# Designing a minibinder against an actinomycete polyketide cyclase family protein

The target was an Actinomycetes protein, or possibly one domain of it, from the polyketide cyclase/dehydrase and lipid transport family.

Target sequence: MGVTSIQVADEVFVAAAPPSAAAVIGDPANWRKWWPDLRLAVTEDRGEQGVRWRVEGPVSGTMEIWNEAVLDGFVLHYFLHAEPTGPLPEDARARADVLAEVNKQRRVTGKDVSFEVKRLLEDGRVIGGPAAGHEAAAPGRDASAAGTR

The site spanned several strands, neighbouring helices and loops, where an 80-residue minibinder was placed.

Starting binder: QVLRPMTREEAEEIAREAKAILRDAVEKERRKGNNLSASDIMEIFVRAFNSIAEGNGFEPPMPPDFRKEAEELIRELLAR

Computed backbone of the complex, before any changes:
């Protein structure tokens, strides 16, 4: 709702089947690698549609990846709305400069993560071919055994 | 670097430029004998739009209706 001092919104197209996203985006081992400076608490897990987190650390607020299905792939939307947790300069110009630098750093990190997700999910894709992770058939689907373990 | 939101008019101008880039890229690949998929072309559009926006100091994302317009253009280009 309120305007936070740190606001990032970005997007990237991922040429991969939307169901493939959950294993990468929902894996805490990946989050620790992507955002080593943040402590994350899941506030909503939407599977292939993404994840929302509460974040703490050098910034405090909310972070989200939201996947919007487009063609046979998806657009990954990244959002961060946060406040710095450390002291800020009292001088207005110095404070604005610090906030701008933090915003830039968080935007770069978010973009790096978005492209890393893209790289992981598109692995092995060739130009002209379908989005990665689509199968012509779904062999080995055993709803009684595979879906209930 | 602090990015700011686009106005609708600014987004429309960026979209026109991104569509021109997309058409040129498709024709170039066809002259090489390469067939692009719809997803390849959408990636070109999204990257072009966002690159132009950021280069002009604007914060993505693009309005969703521009992606729908790109899908229509892609469909037309692939039908050729």
């Amino acid at each position: 709702m309120g305007v936070t001092s740190i606001q990032v919104a970005d997007e990237v197209f991922v040429a991969a089947a939307p169901p493939s996203a959950a294993a990468v985006i929902g894996d805490p081992a990946n989050w620790r690698k992507w955002w080593p400076d943040l402590r994350l608490a899941v506030t909503e897990d939407r599977g292939e549609q993404g994840v929302r987190w509460r974040v703490e650390g050098p910034v405090s607020g909310t972070m989200e990846i939201w996947n919007e299905a487009v063609l046979d792939g998806f657009v990954l939307h990244y959002f961060l709305h946060a406040e710095p947790t450390g002291p800020l300069p009292e001088d207005a110009r110095a404070r604005a400069d610090v906030l701008a630098e933090v915003n830039k750093q968080r935007r770069v990190t978010g973009k790096d993560v978005s492209f890393e997700v893209k790289r992981l999910l598109e692995d092995g894709r060739v130009i002209g071919g379908p989005a990665a992770g689509h199968e012509a058939a779904a062999p080995g689907r055993d709803a009684s055994a595979a879906g209930t373990r | 670097q602090v990015l700011r939101p686009m106005t609708r008019e600014e987004a429309e101008e960026i979209a026109r430029e991104a569509k021109a880039i997309l058409r040129d890229a498709v024709e170039k690949e066809r002259r090489k004998g390469n067939n692009l998929s719809a997803s390849d072309i959408m990636e070109i559009f999204v990257r072009a739009f966002n690159s132009i926006a950021e280069g002009n100091g604007f914060e993505p994302p693009m309005p969703p209706d521009f992606r729908k317009e790109a899908e229509e253009l892609i469909r037309e280009l692939l039908a050729r």

On the target, the strand from A9 to F13 lay between a hydrophobic patch around V70 and L71 and a helix bearing R107, K111, F115 and K118. A loop from R125 to G129 bordered the site. All structures and binding effects here were computed rather than measured, and may be mistaken.

Each candidate carried one replacement in the baseline, the best design so far.

## Helix 2 and the start of helix 3

The first candidate was E43S. In binder helix 2, E43 formed a salt bridge with target K118 but also lay near the negative E122. The result was expected to be a stronger binder and became the baseline. Serine hydrogen-bonded to K118, probably keeping a useful partner while removing the repulsion from E122. That apparently outweighed losses elsewhere, including the salt bridge from binder E59 to target R107.

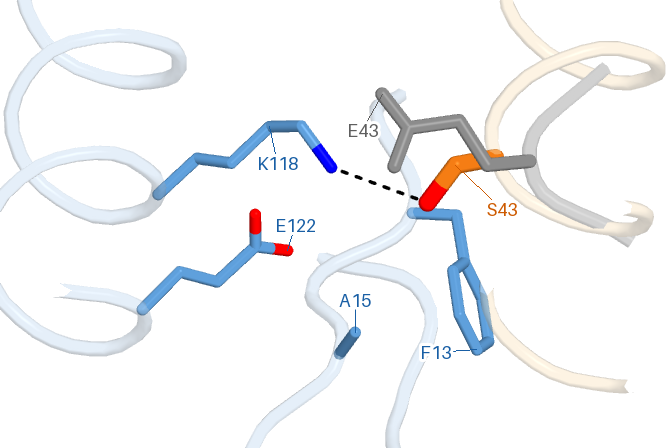
E43S near target K118 and E122, with the old side chain gray, the new one orange and target residues blue. These views use one predicted model apiece and draw its polar contacts as dashes; the description keeps to bonds found in a majority of the models.

V46L enlarged a helix 2 residue that rested against target E11, V12 and F13. Predicted binding was about the same, so valine stayed. Leucine also reached target V75, but binder N50 lost side-chain contacts with E11, and the changes may have cancelled.

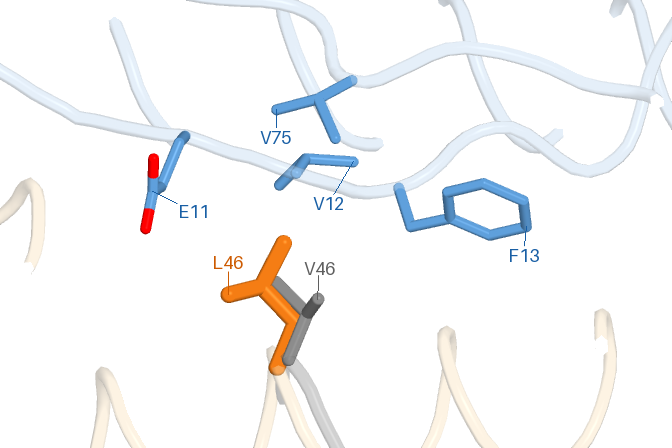
V46L with target E11, V12, F13 and V75.

In helix 3, P64S replaced a proline that had no lasting contact with the target. This candidate was expected to bind much as the baseline did and was not kept. Serine did not engage the target either, which may explain the tolerance.

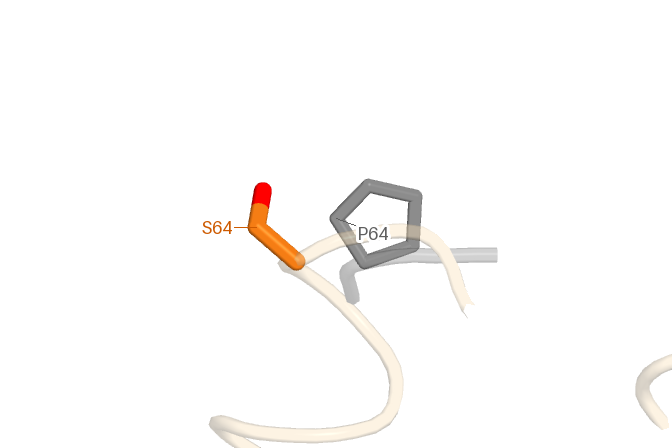
P64S, with no target residue near enough to draw.

D40E lengthened an acid early in helix 2. The aspartate formed a salt bridge with target R125, lay against I127 and hydrogen-bonded to the G128 backbone. A weaker binder was expected. Glutamate kept those interactions, but neighbouring binder S37 lost its bond to the target G129 backbone, suggesting that the extra length disturbed a close fit.

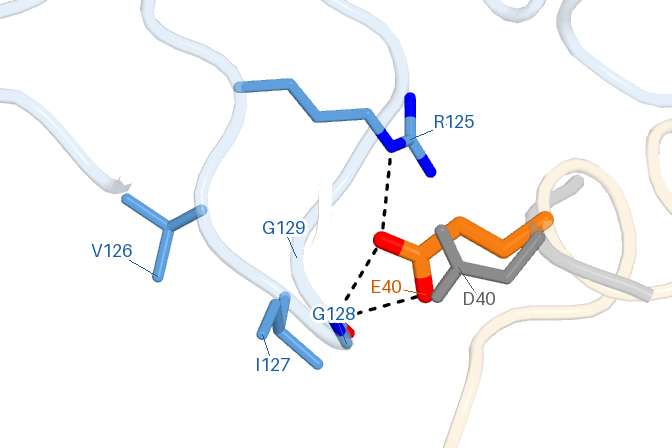
D40E beside target residues R125 to G129.

## Around the hydrophobic patch and the strand edge

E71R reversed a charge in helix 3, where glutamate only grazed target V70 and L71. The candidate was expected to be a far weaker binder, and no reliable bound arrangement emerged. Such slight original contacts did not explain so large an effect.

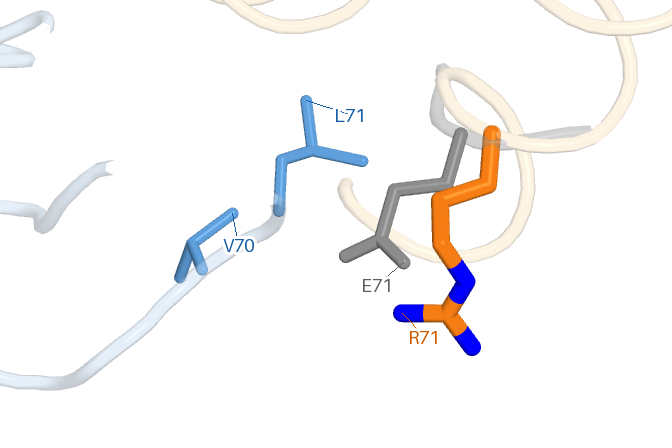
E71R laid onto the earlier design's pose, near target V70 and L71.

In the loop between helices 2 and 3, M62N replaced a methionine whose backbone hydrogen-bonded to target E11. Predicted binding was much weaker. The binder shifted, the bond disappeared, and asparagine merely brushed target F79. Since asparagine has the same backbone groups, the methionine side chain may have been holding the loop in position.

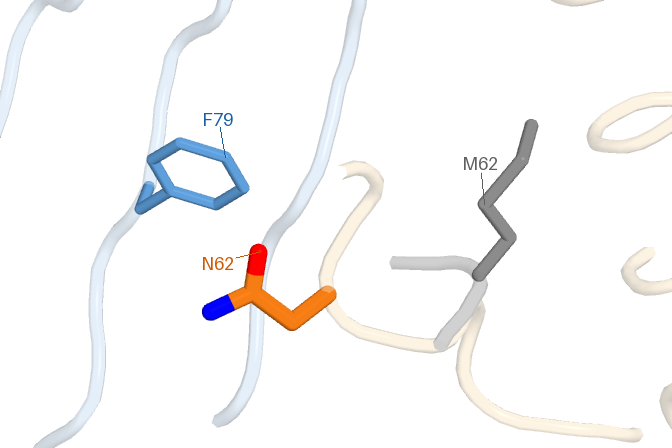
M62N near target F79, with the old binder laid onto the new pose.

M42Q put an amide in helix 2, where methionine nestled against target F13 and L71. A much weaker binder was expected. Glutamine touched both residues too, but burying a polar group against hydrophobic side chains probably cost hydration without supplying a hydrogen-bond partner.

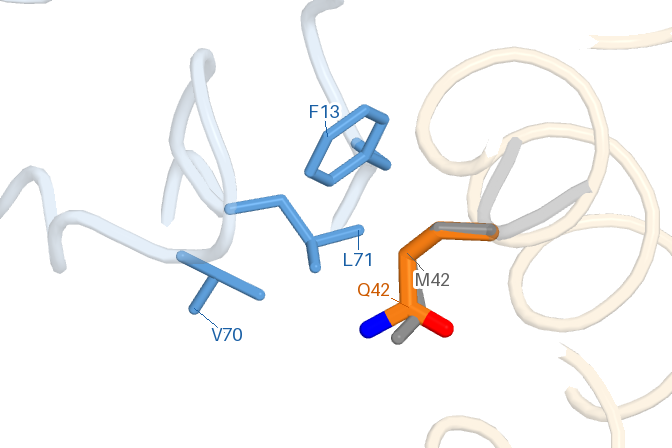
M42Q with target F13, V70 and L71.

M62E placed an acid at the loop position whose backbone bonded to target E11. This candidate was also expected to be a far weaker binder, and it could not be placed with confidence. Repulsion from E11 may have contributed, but the similar result with neutral asparagine pointed to a need for methionine's nonpolar side chain.

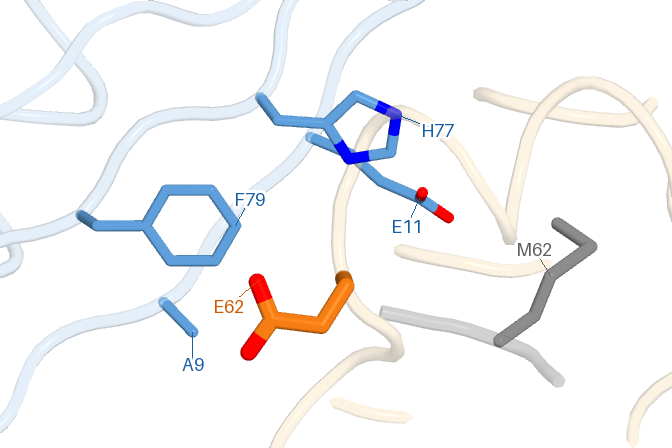
M62E laid onto the earlier design's pose, with target A9, E11, H77 and F79.

## The ends of helix 2 and the preceding loop

D40G removed the binder side chain that engaged target R125, I127 and G128. The expectation was a far weaker binder, with no dependable docking. Glycine could offer neither the salt bridge nor a side-chain hydrogen bond, and it may also have loosened the helix.

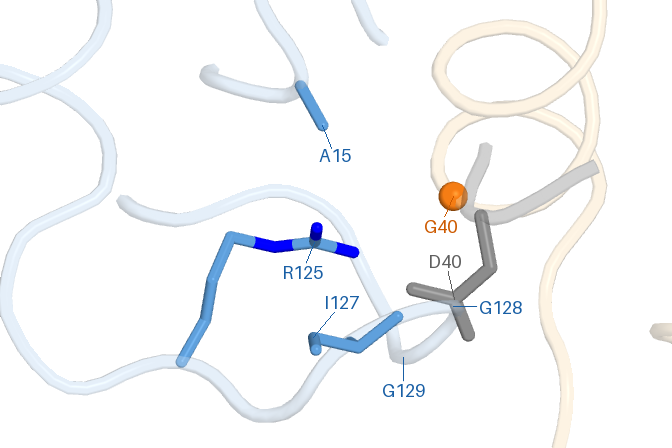
D40G with target A15, R125, I127, G128 and G129.

In the loop before helix 2, L36R replaced a leucine that leaned on target I127. Binding was predicted to be much weaker. Arginine found no stable partner, and binder S37 lost its hold on target R125, G128 and G129. A long, charged side chain probably unsettled the meeting of the two loops.

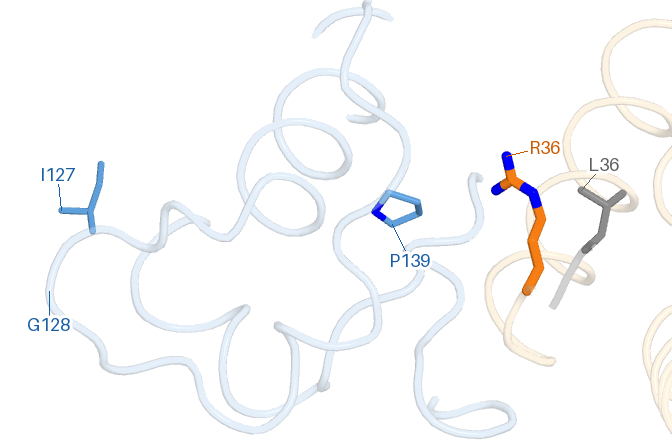
L36R near target I127, G128 and P139.

Toward the far end of helix 2, E54Y replaced a glutamate that paired with target K111 while sitting near the like-charged D10. This was expected to give a weaker binder. Tyrosine hydrogen-bonded to target D10 and the A9 backbone and lay against D10, R107 and K111, yet these gains apparently did not repay the lost salt bridge.

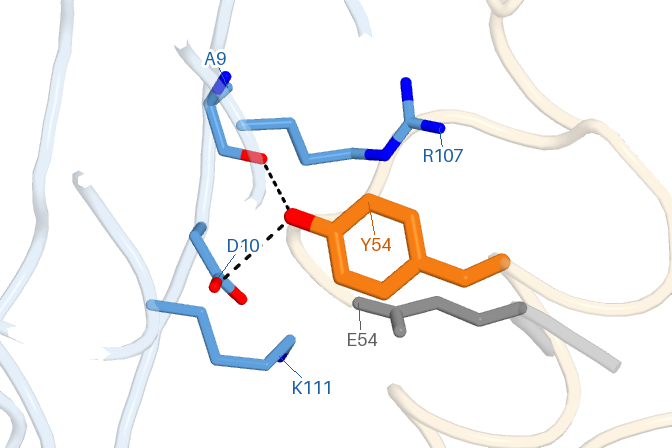
E54Y with target A9, D10, R107 and K111.

L36I exchanged the loop leucine touching target I127 for its isomer. The candidate was expected to be neither a stronger nor a weaker binder, and leucine remained. Isoleucine gave up I127 and only skimmed target G128, but the S37 contacts survived. Hydrophobic character of about this size seemed more important than the I127 contact itself.

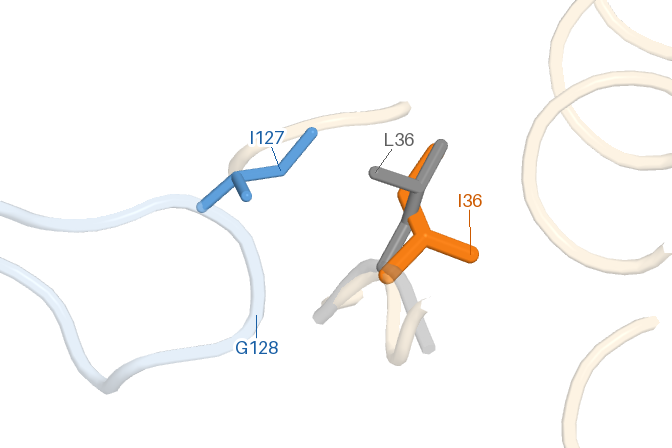
L36I beside target I127 and G128.

D40Q substituted a longer, neutral amide for the aspartate paired with target R125. The prediction was a weaker binder. Glutamine made only glancing contacts, and binder S37 also lost its bonds to the target loop. Together with glutamate, this suggested that both charge and length mattered.

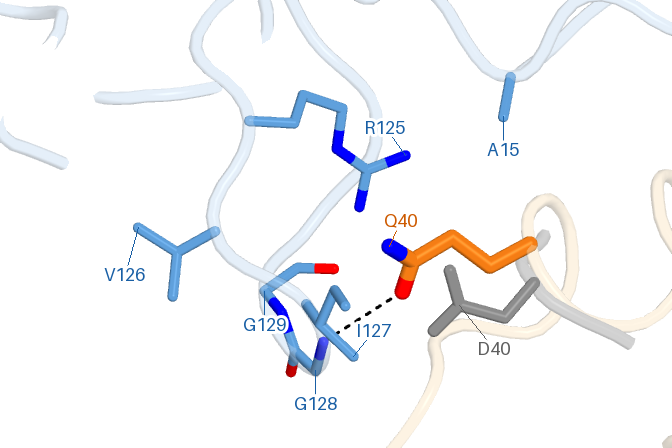
D40Q with target A15 and residues R125 to G129.

E54W brought a larger aromatic ring to the helix 2 position between target D10 and K111. It too was expected to be a weaker binder. Tryptophan rested only on target R107. Both rings sacrificed the K111 salt bridge, the likeliest shared cause.

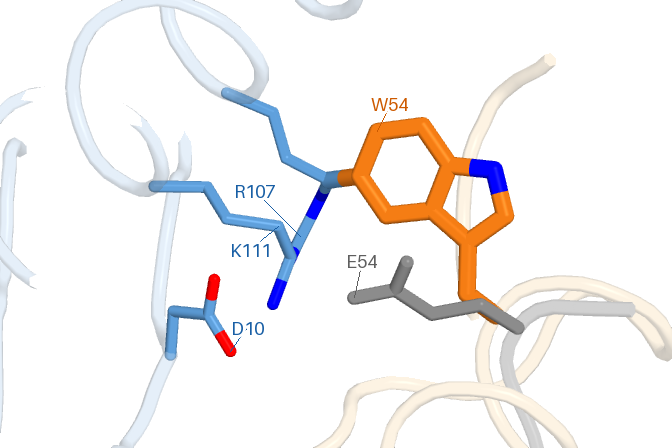
E54W with target D10, R107 and K111.

N35T altered a loop residue that scarcely reached target G128. No real change in binding was expected, and the baseline stood. Threonine was equally peripheral, so the position probably contributed little with either residue.

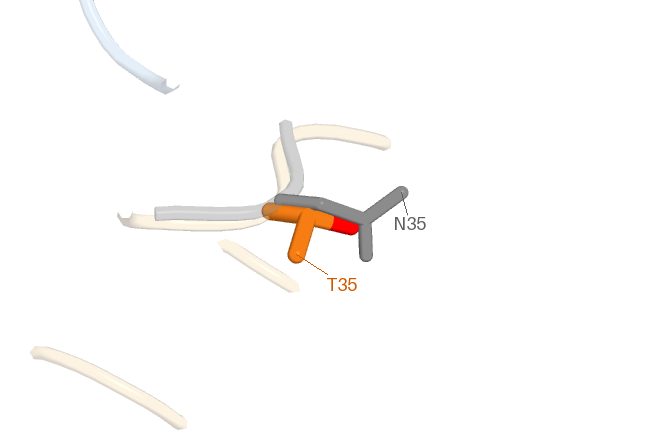
N35T, with no target residue within drawing range.

## The strand edge and the face of helix 2

P61I replaced a proline in the loop after helix 2 that lay against target A9. This candidate was expected to be a stronger binder and became the baseline, now carrying E43S/P61I. Isoleucine touched both A9 and E11, probably covering more of the target strand with its branched, nonpolar side chain.

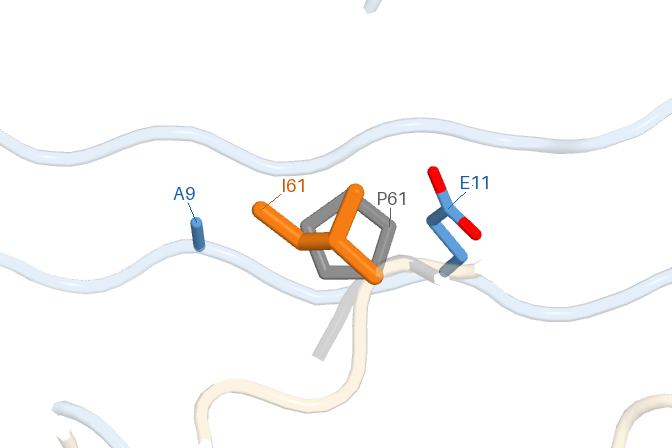
P61I against target A9 and E11.

R47E reversed the charge of a helix 2 residue that rested on target F115. Predicted binding stayed about level, so arginine was retained. Glutamate also lay on F115, suggesting that the contact depended on the side chain's carbon stem more than its charge.

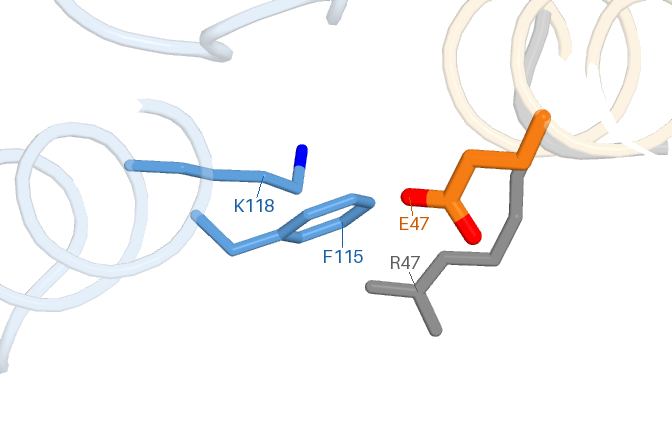
R47E near target F115 and K118.

D40T put a short, branched, neutral residue in place of the aspartate that held target R125, I127 and G128. A far weaker binder was expected, and no convincing bound structure was obtained. Threonine could not form the salt bridge, and its branching may have suited the helix poorly.

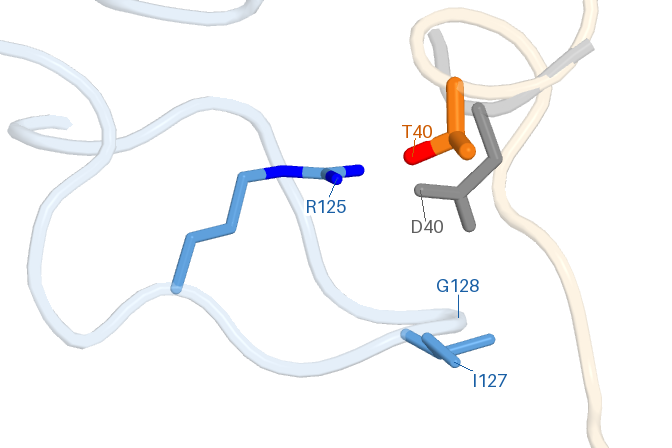
D40T laid onto the earlier design's pose, with target R125, I127 and G128.

## What the target wanted

The best design carried E43S/P61I. It was expected to be a far stronger binder than the starting design, and its interface was modelled with confidence.

Final binder: QVLRPMTREEAEEIAREAKAILRDAVEKERRKGNNLSASDIMSIFVRAFNSIAEGNGFEPIMPPDFRKEAEELIRELLAR

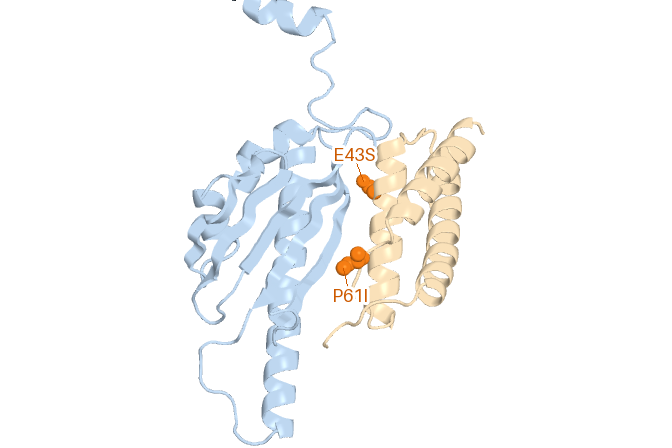
The final complex, with the target pale blue, the binder pale orange and side chains differing from the start shown as orange spheres.

At the target's R125 to G129 loop, the predictions favored a short acid at binder position 40, supported by the hydrogen bonds of S37 and a hydrophobic residue at 36. Against target F13 and L71, they favored methionine at binder position 42, with valine or leucine nearby at 46. Along the strand edge, isoleucine at 61 and methionine at 62 were preferred. Facing the target helix, the favored binder residues were a small, neutral hydrogen-bonding serine at 43 and a glutamate at 54 to pair with K111.

The predictions argued against lengthening or neutralizing binder D40, placing polar residues at 42 or 62, arginine at 36 or 71, and aromatic rings at 54. Added contacts did not reliably help, and matching each side chain's size, charge and polarity to its surroundings appeared to matter more.